# Reading the interface between an antibody Fv and a JAB domain-containing protein

Target, a JAB domain-containing protein: MFQIEGKVEASLIMLMKDALPNEVGGIIVREREVHVLHNHSEHPHDEFLFYLSELKTAVLHYQVPLDRINEDVILWHTHPAGLIGPSRKDMQNRTPLKHHLVLTHVDGNLVPTWY

Starting Fv, numbered sequentially along each chain: VH: EVQLVESGGGLIQPGGSLRLSCVVSGFTSDLYTDSWIRQAPGKGLEWVSVIDNAGSTSYADSVKGRFTISRDSSQNTLYLQMNSLRAEDTAVYYCARIDLLQIAWGQGTLVTVSS VL: DIQMTQSPSPLSASVGDRVTITCQASQDVSGLLNWYQQKPGKAPKLLIHDASNLAAGVPSRFSGSGSGTDFTFTISSLQPEDIATYYCQQYYRPPYTFGGGTKVEIK

Every structure and binding outcome here comes from computation, not measurement.

## CDR-L1, CDR-L2 and CDR-H3 at the target helix

It seems from the prediction that L:S30->T, when placed in the starting design, is inconsequential for binding. (H: and L: mark the binder's heavy and light chains, and residues without a prefix belong to the target.) The serine in CDR-L1 rests against T57, on a target helix, while the threonine makes no consistent contact. That contact therefore appears to contribute little. The starting design remains the reference, the best design so far and the basis for the next mutant.

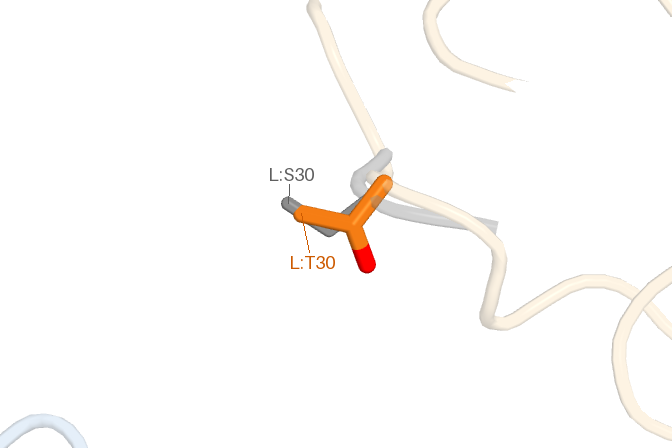
L:S30->T with the old binder laid onto the new pose, the old side chain gray and the new one orange; target residues, blue in these close-ups, are too distant to appear here. Here and below, any dashes link polar atoms that lie close in one sampled model; some don't hold up in repeat predictions, and the text doesn't count them.

Computational scoring of L:D50->S against the target places it below the reference. The aspartate in CDR-L2 forms a salt bridge with K56, and the mutant cannot be positioned with confidence. Serine is short and neutral, so losing the partner for the lysine's positive charge is a plausible cause. The aspartate stays.

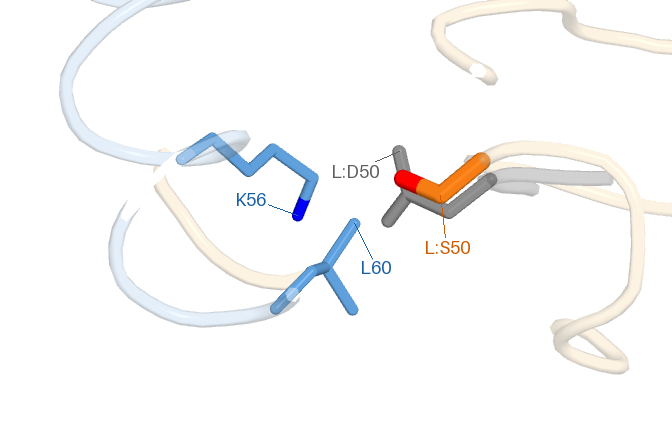
L:D50->S laid onto the earlier design's pose, with target K56 and L60.

Carrying H:L100->Y, the binder is predicted to be impaired in binding relative to the reference. This CDR-H3 leucine lies against L52, L55 and K56, and its backbone hydrogen-bonds to K56. The tyrosine mutant has no reliable pose. A long, rigid ring with a polar tip may fit poorly where leucine nestles among aliphatic side chains, and the change is dropped.

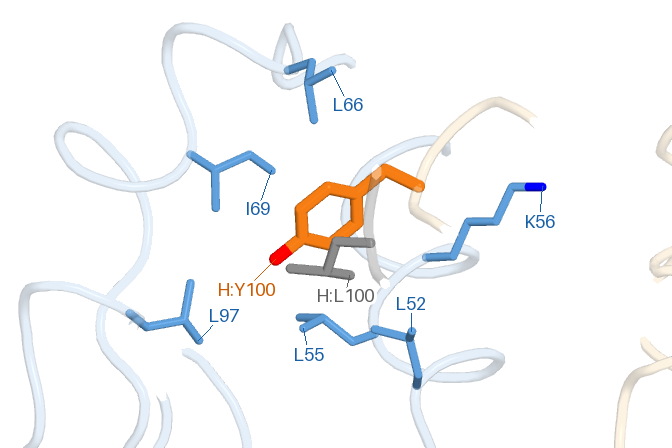
H:L100->Y with target L52, L55, K56, L66, I69 and L97.

L:S30->I, when placed in the reference, seems unfavorable to predicted binding. Where serine touches T57, isoleucine leaves the binder's placement uncertain. Threonine is tolerated here and is also branched at the beta carbon, so branching alone is an unlikely explanation. The extra bulk or the missing hydroxyl is more likely, and serine is kept.

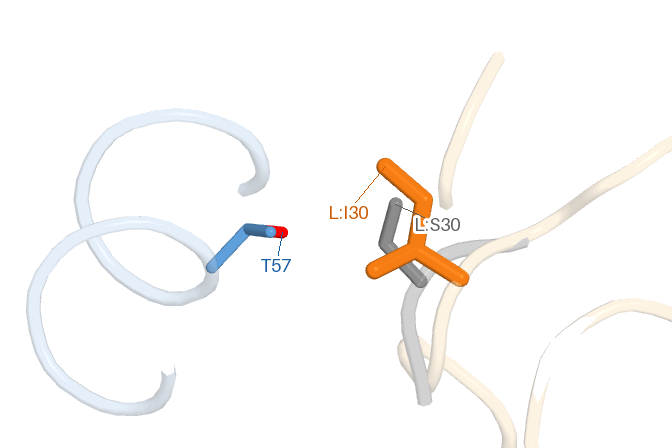
L:S30->I laid onto the earlier design's pose, with target T57.

## Heavy-chain loop edges and the K56 site

Scoring of H:S29->V puts its predicted binding below that of the reference. This CDR-H1 serine only grazes P96, in a target loop, and the valine mutant yields no dependable pose. So faint a contact does not explain the decline. Serine may help the shape or hydration of its own loop, and it remains in place.

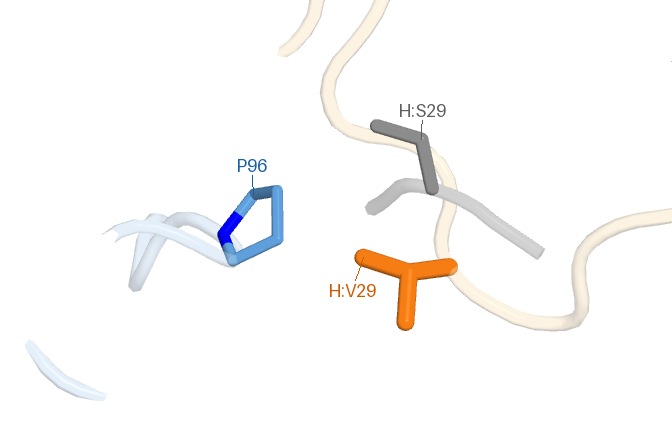
H:S29->V laid onto the earlier design's pose, with target P96.

With L:D50->W, the binder is expected to bind less well than the reference. Tryptophan cannot reproduce the aspartate's salt bridge to K56, and no trustworthy pose emerges. Aromatic rings can pair favorably with lysine, but the prediction gives no sign of that benefit here. The change is set aside.

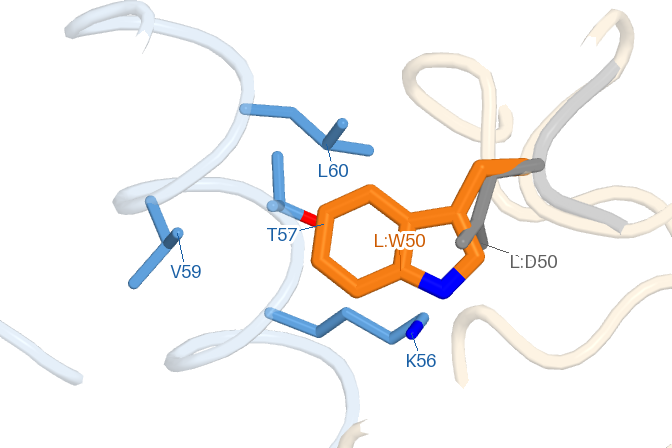
L:D50->W laid onto the earlier design's pose, with target K56, T57, V59 and L60.

It seems that H:A54->K is unfavorable to binding in the modelled complex. The alanine in CDR-H2 sits just within reach of L49 and N93, while the lysine mutant has no well-defined placement. A charged amine is costly to bury and may be a poor match for the hydrophobic L49. The reference is unchanged.

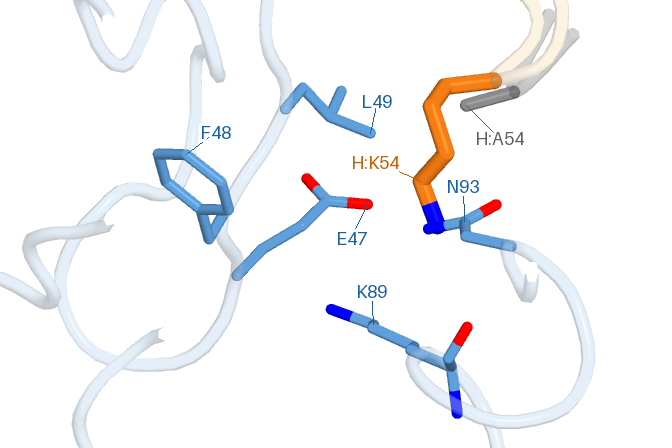
H:A54->K laid onto the earlier design's pose, with target E47, F48, L49, K89 and N93.

The computed ranking of L:D50->L places it below the reference. Leucine is close to aspartate in size and shape but has no charge to offer K56, and the pose is again uncertain. Small polar, large aromatic and aliphatic replacements all fare worse, which suggests that the carboxylate is what matters. L:D50 is retained.

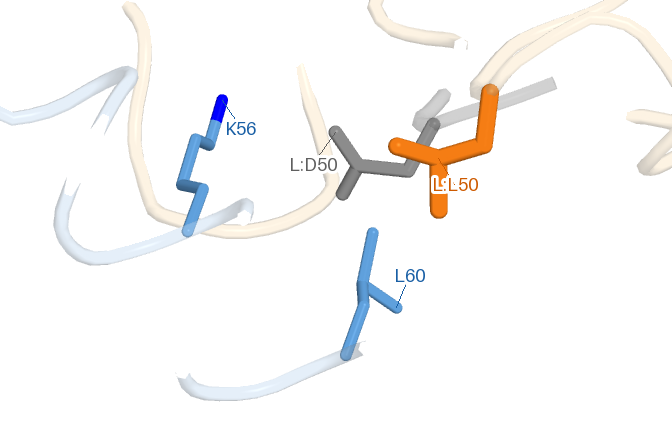
L:D50->L with target K56 and L60.

## CDR-H1 between the F50 and P96 loops

Carrying H:D30->N, the binder is improved in predicted binding over the reference. The aspartate only brushes R94 and P96. The asparagine hydrogen-bonds to the backbone of Q92 and N93 and also rests against N93. Its amide can donate hydrogen bonds to backbone carbonyls, which a charged carboxylate cannot, and this probably accounts for the gain. The mutant becomes the reference.

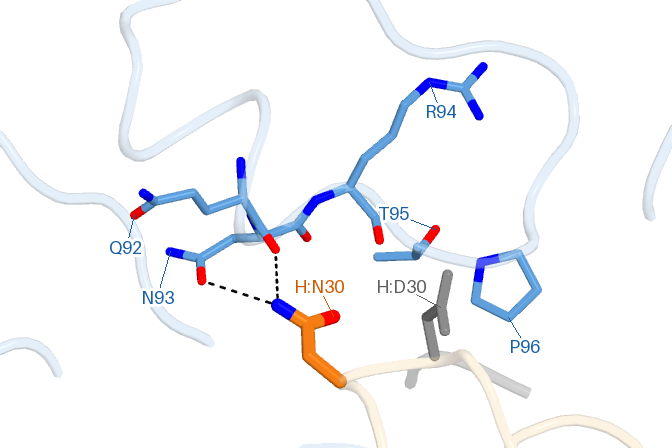
H:D30->N with target Q92, N93, R94, T95 and P96.

H:L31->E, placed in this new reference, appears strongly unfavorable to predicted binding. The leucine sits against F50, L52 and T95, a largely nonpolar patch that joins two stretches of the target. With glutamate, the complex cannot be modelled confidently. Pressing a negative charge into that patch would cost hydration with little in return, a likely reason for so large a drop. Leucine stays.

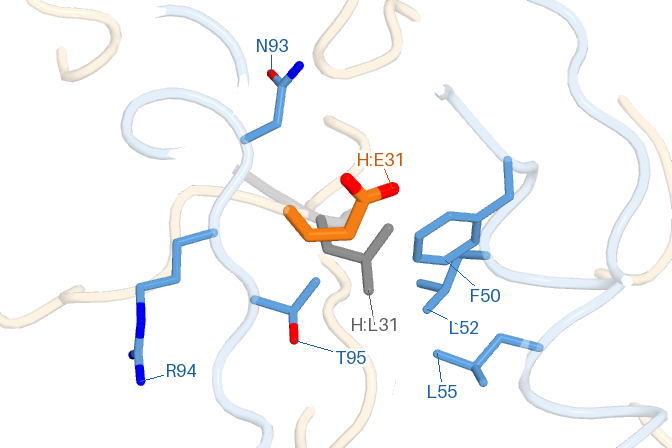
H:L31->E with target F50, L52, L55, N93, R94 and T95.

Scoring of H:Y32->V against the target predicts binding above the reference. Both tyrosine and valine make only glancing contact with L52, and H:N30 actually loses its packing and hydrogen bond with N93. The contacts therefore do not explain the improvement. A smaller side chain might let the heavy-chain loops settle more comfortably, though that is conjecture. This change is carried forward alongside H:D30->N.

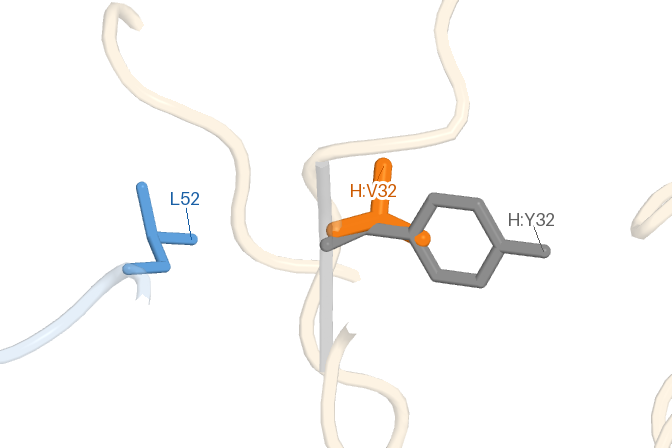
H:Y32->V with target L52.

With H:L31->Y, predicted binding is about the same as in the reference. Tyrosine keeps leucine's contacts with F50 and T95, gives up L52, reaches L49 and N93, and hydrogen-bonds to the F50 backbone. Elsewhere, H:S29 gains a hydrogen bond to the R94 backbone and H:D52 meets Y51, while L:H49 leaves L66.

These gains and losses appear to cancel, so a busier interface is not necessarily a better one. Together with the glutamate mutant, this suggests that the position needs a sizeable nonpolar surface, either aliphatic or aromatic. The reference keeps leucine.

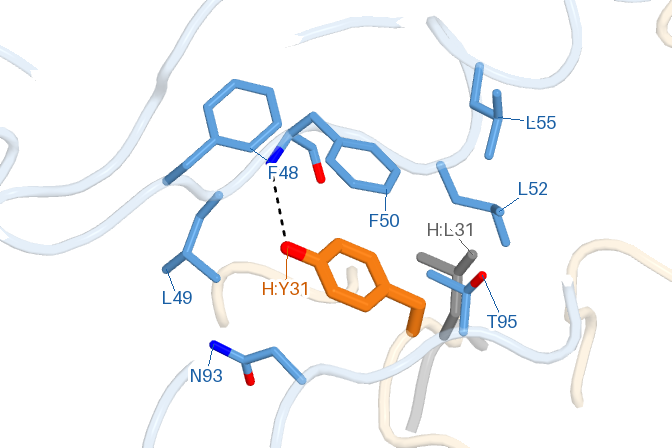
H:L31->Y with target F48, L49, F50, L52, L55, N93 and T95.

## CDR-L2 beside L66

It seems from the model that L:N53->T is inconsequential for binding. Asparagine and threonine in this CDR-L2 position both lie at the very edge of contact with L66. Exchanging one small polar residue for another at the rim probably alters little that the target encounters. The change is not adopted.

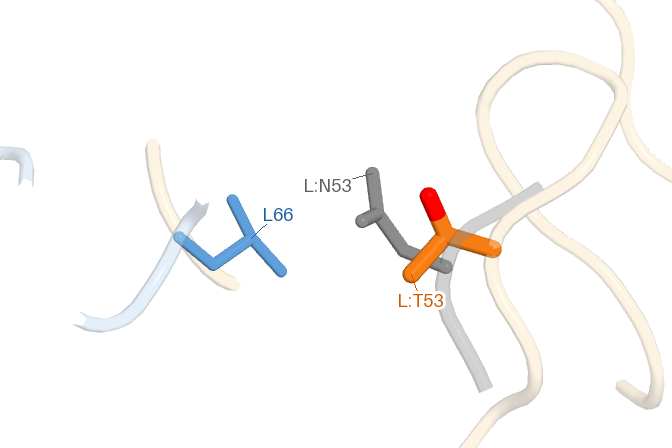
L:N53->T with target L66.

## CDR-H2 and CDR-H3 around L52

Computational scoring of H:A54->L places it above the reference. In the current reference the alanine lies against L49, and leucine extends that contact to Y51. Other contacts appear too: H:D52 with Y51, H:N53 with L52, and H:L101 with I69.

Leucine plausibly covers more of this hydrophobic loop and helps seat the heavy chain. Since a larger residue is accepted, the earlier result with lysine more likely reflects charge than bulk, although that mutant was built on the starting design. H:A54->L joins the reference.

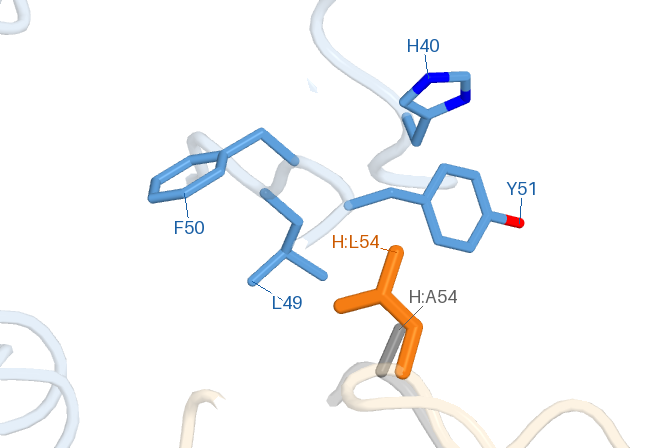
H:A54->L with target H40, L49, F50 and Y51.

Carrying H:D99->F, the binder is predicted to be severely impaired in binding relative to the reference. The backbone of this CDR-H3 aspartate hydrogen-bonds to K56. Phenylalanine instead lies against T95 and P96, the bond to K56 disappears, and H:S29 loses contact with P96. A side-chain change can remove a backbone bond by reshaping its loop, which may be happening here. The new nonpolar contacts do not appear to compensate, and aspartate is kept.

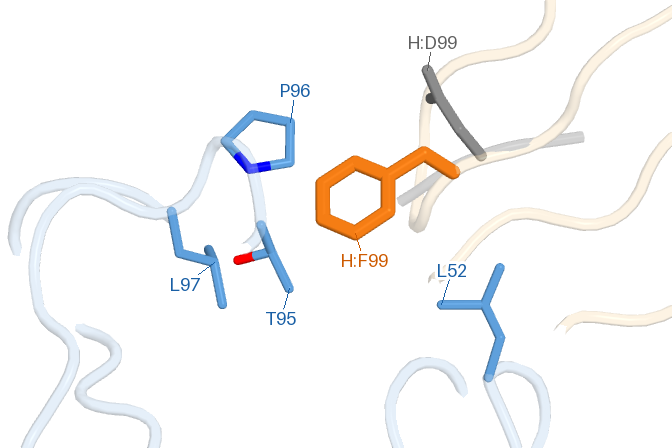
H:D99->F with target L52, T95, P96 and L97.

H:N53->I, when placed in the reference, seems highly unfavorable to predicted binding. This CDR-H2 asparagine hydrogen-bonds to the backbone of F50 and L52 while lying against Y51 and L52. Isoleucine touches F50 and L52 but cannot make those bonds, and the binder shifts. H:L31 moves from F50 and L52 to P96 and L97, and H:N30 takes over from H:S29 at P96.

Hydrophobic target residues still have polar backbones, and the asparagine seems to use them to hold the heavy chain in register. The change is discarded.

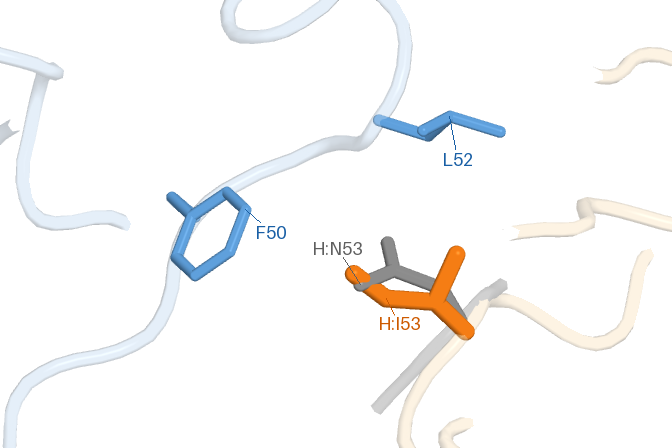
H:N53->I with the old binder laid onto the new pose, and target F50 and L52.

Scoring of H:N53->D puts its expected binding below the reference. Aspartate preserves the contacts with Y51 and L52 and the hydrogen bond to the L52 backbone, but the bond to F50 is gone. This fits an amide that both donates and accepts, whereas a carboxylate only accepts. Keeping part of the bonding may be why the loss is milder than with isoleucine. Asparagine stays.

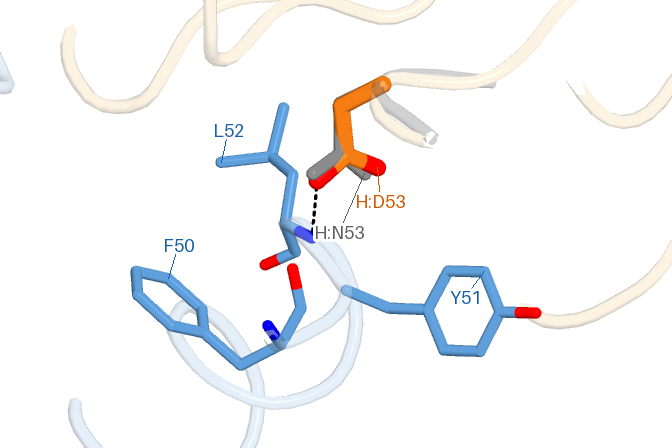
H:N53->D with target F50, Y51 and L52.

## The assembled interface

The best design combines H:D30->N, H:Y32->V and H:A54->L with the original light chain. It is predicted to bind far better than the starting Fv, and its interface is modelled with confidence.

Final sequence: VH: EVQLVESGGGLIQPGGSLRLSCVVSGFTSNLVTDSWIRQAPGKGLEWVSVIDNLGSTSYADSVKGRFTISRDSSQNTLYLQMNSLRAEDTAVYYCARIDLLQIAWGQGTLVTVSS VL: DIQMTQSPSPLSASVGDRVTITCQASQDVSGLLNWYQQKPGKAPKLLIHDASNLAAGVPSRFSGSGSGTDFTFTISSLQPEDIATYYCQQYYRPPYTFGGGTKVEIK

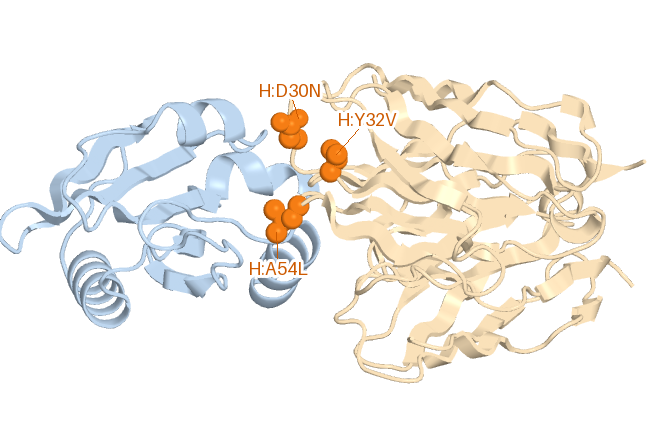
The whole final complex, with the target pale blue, the binder pale orange and the side chains that differ from the start as orange spheres.

Along the target's L49 to L52 stretch, the predictions favor hydrophobic cover combined with precise backbone recognition. Leucine at H:54 covers L49 and Y51, and leucine at H:31 spans F50, L52 and T95, with tyrosine a comparable alternative. H:53 is best served by asparagine, bonded to the backbone of F50 and L52.

At the helix bearing K56, they favor keeping H:D99 and H:L100, whose backbones both bond to that lysine. H:L100 also contacts L55, I69 and L97, and H:L101 adds contact with I69. L:L32 and L:Y91 lie against K56 as well. Aspartate is preferred at L:50, although the final model shows it against L60 without its original salt bridge.

At the edges, the predictions favor serine at H:29 and a small hydroxyl-bearing residue at L:30. They also prefer asparagine to aspartate at H:30 and valine to tyrosine at H:32, though neither shows a firm target contact in the final model. They disfavor glutamate at H:31, lysine at H:54, aromatic rings at H:99 or H:100, neutral replacements at L:50, and giving up the amide at H:53.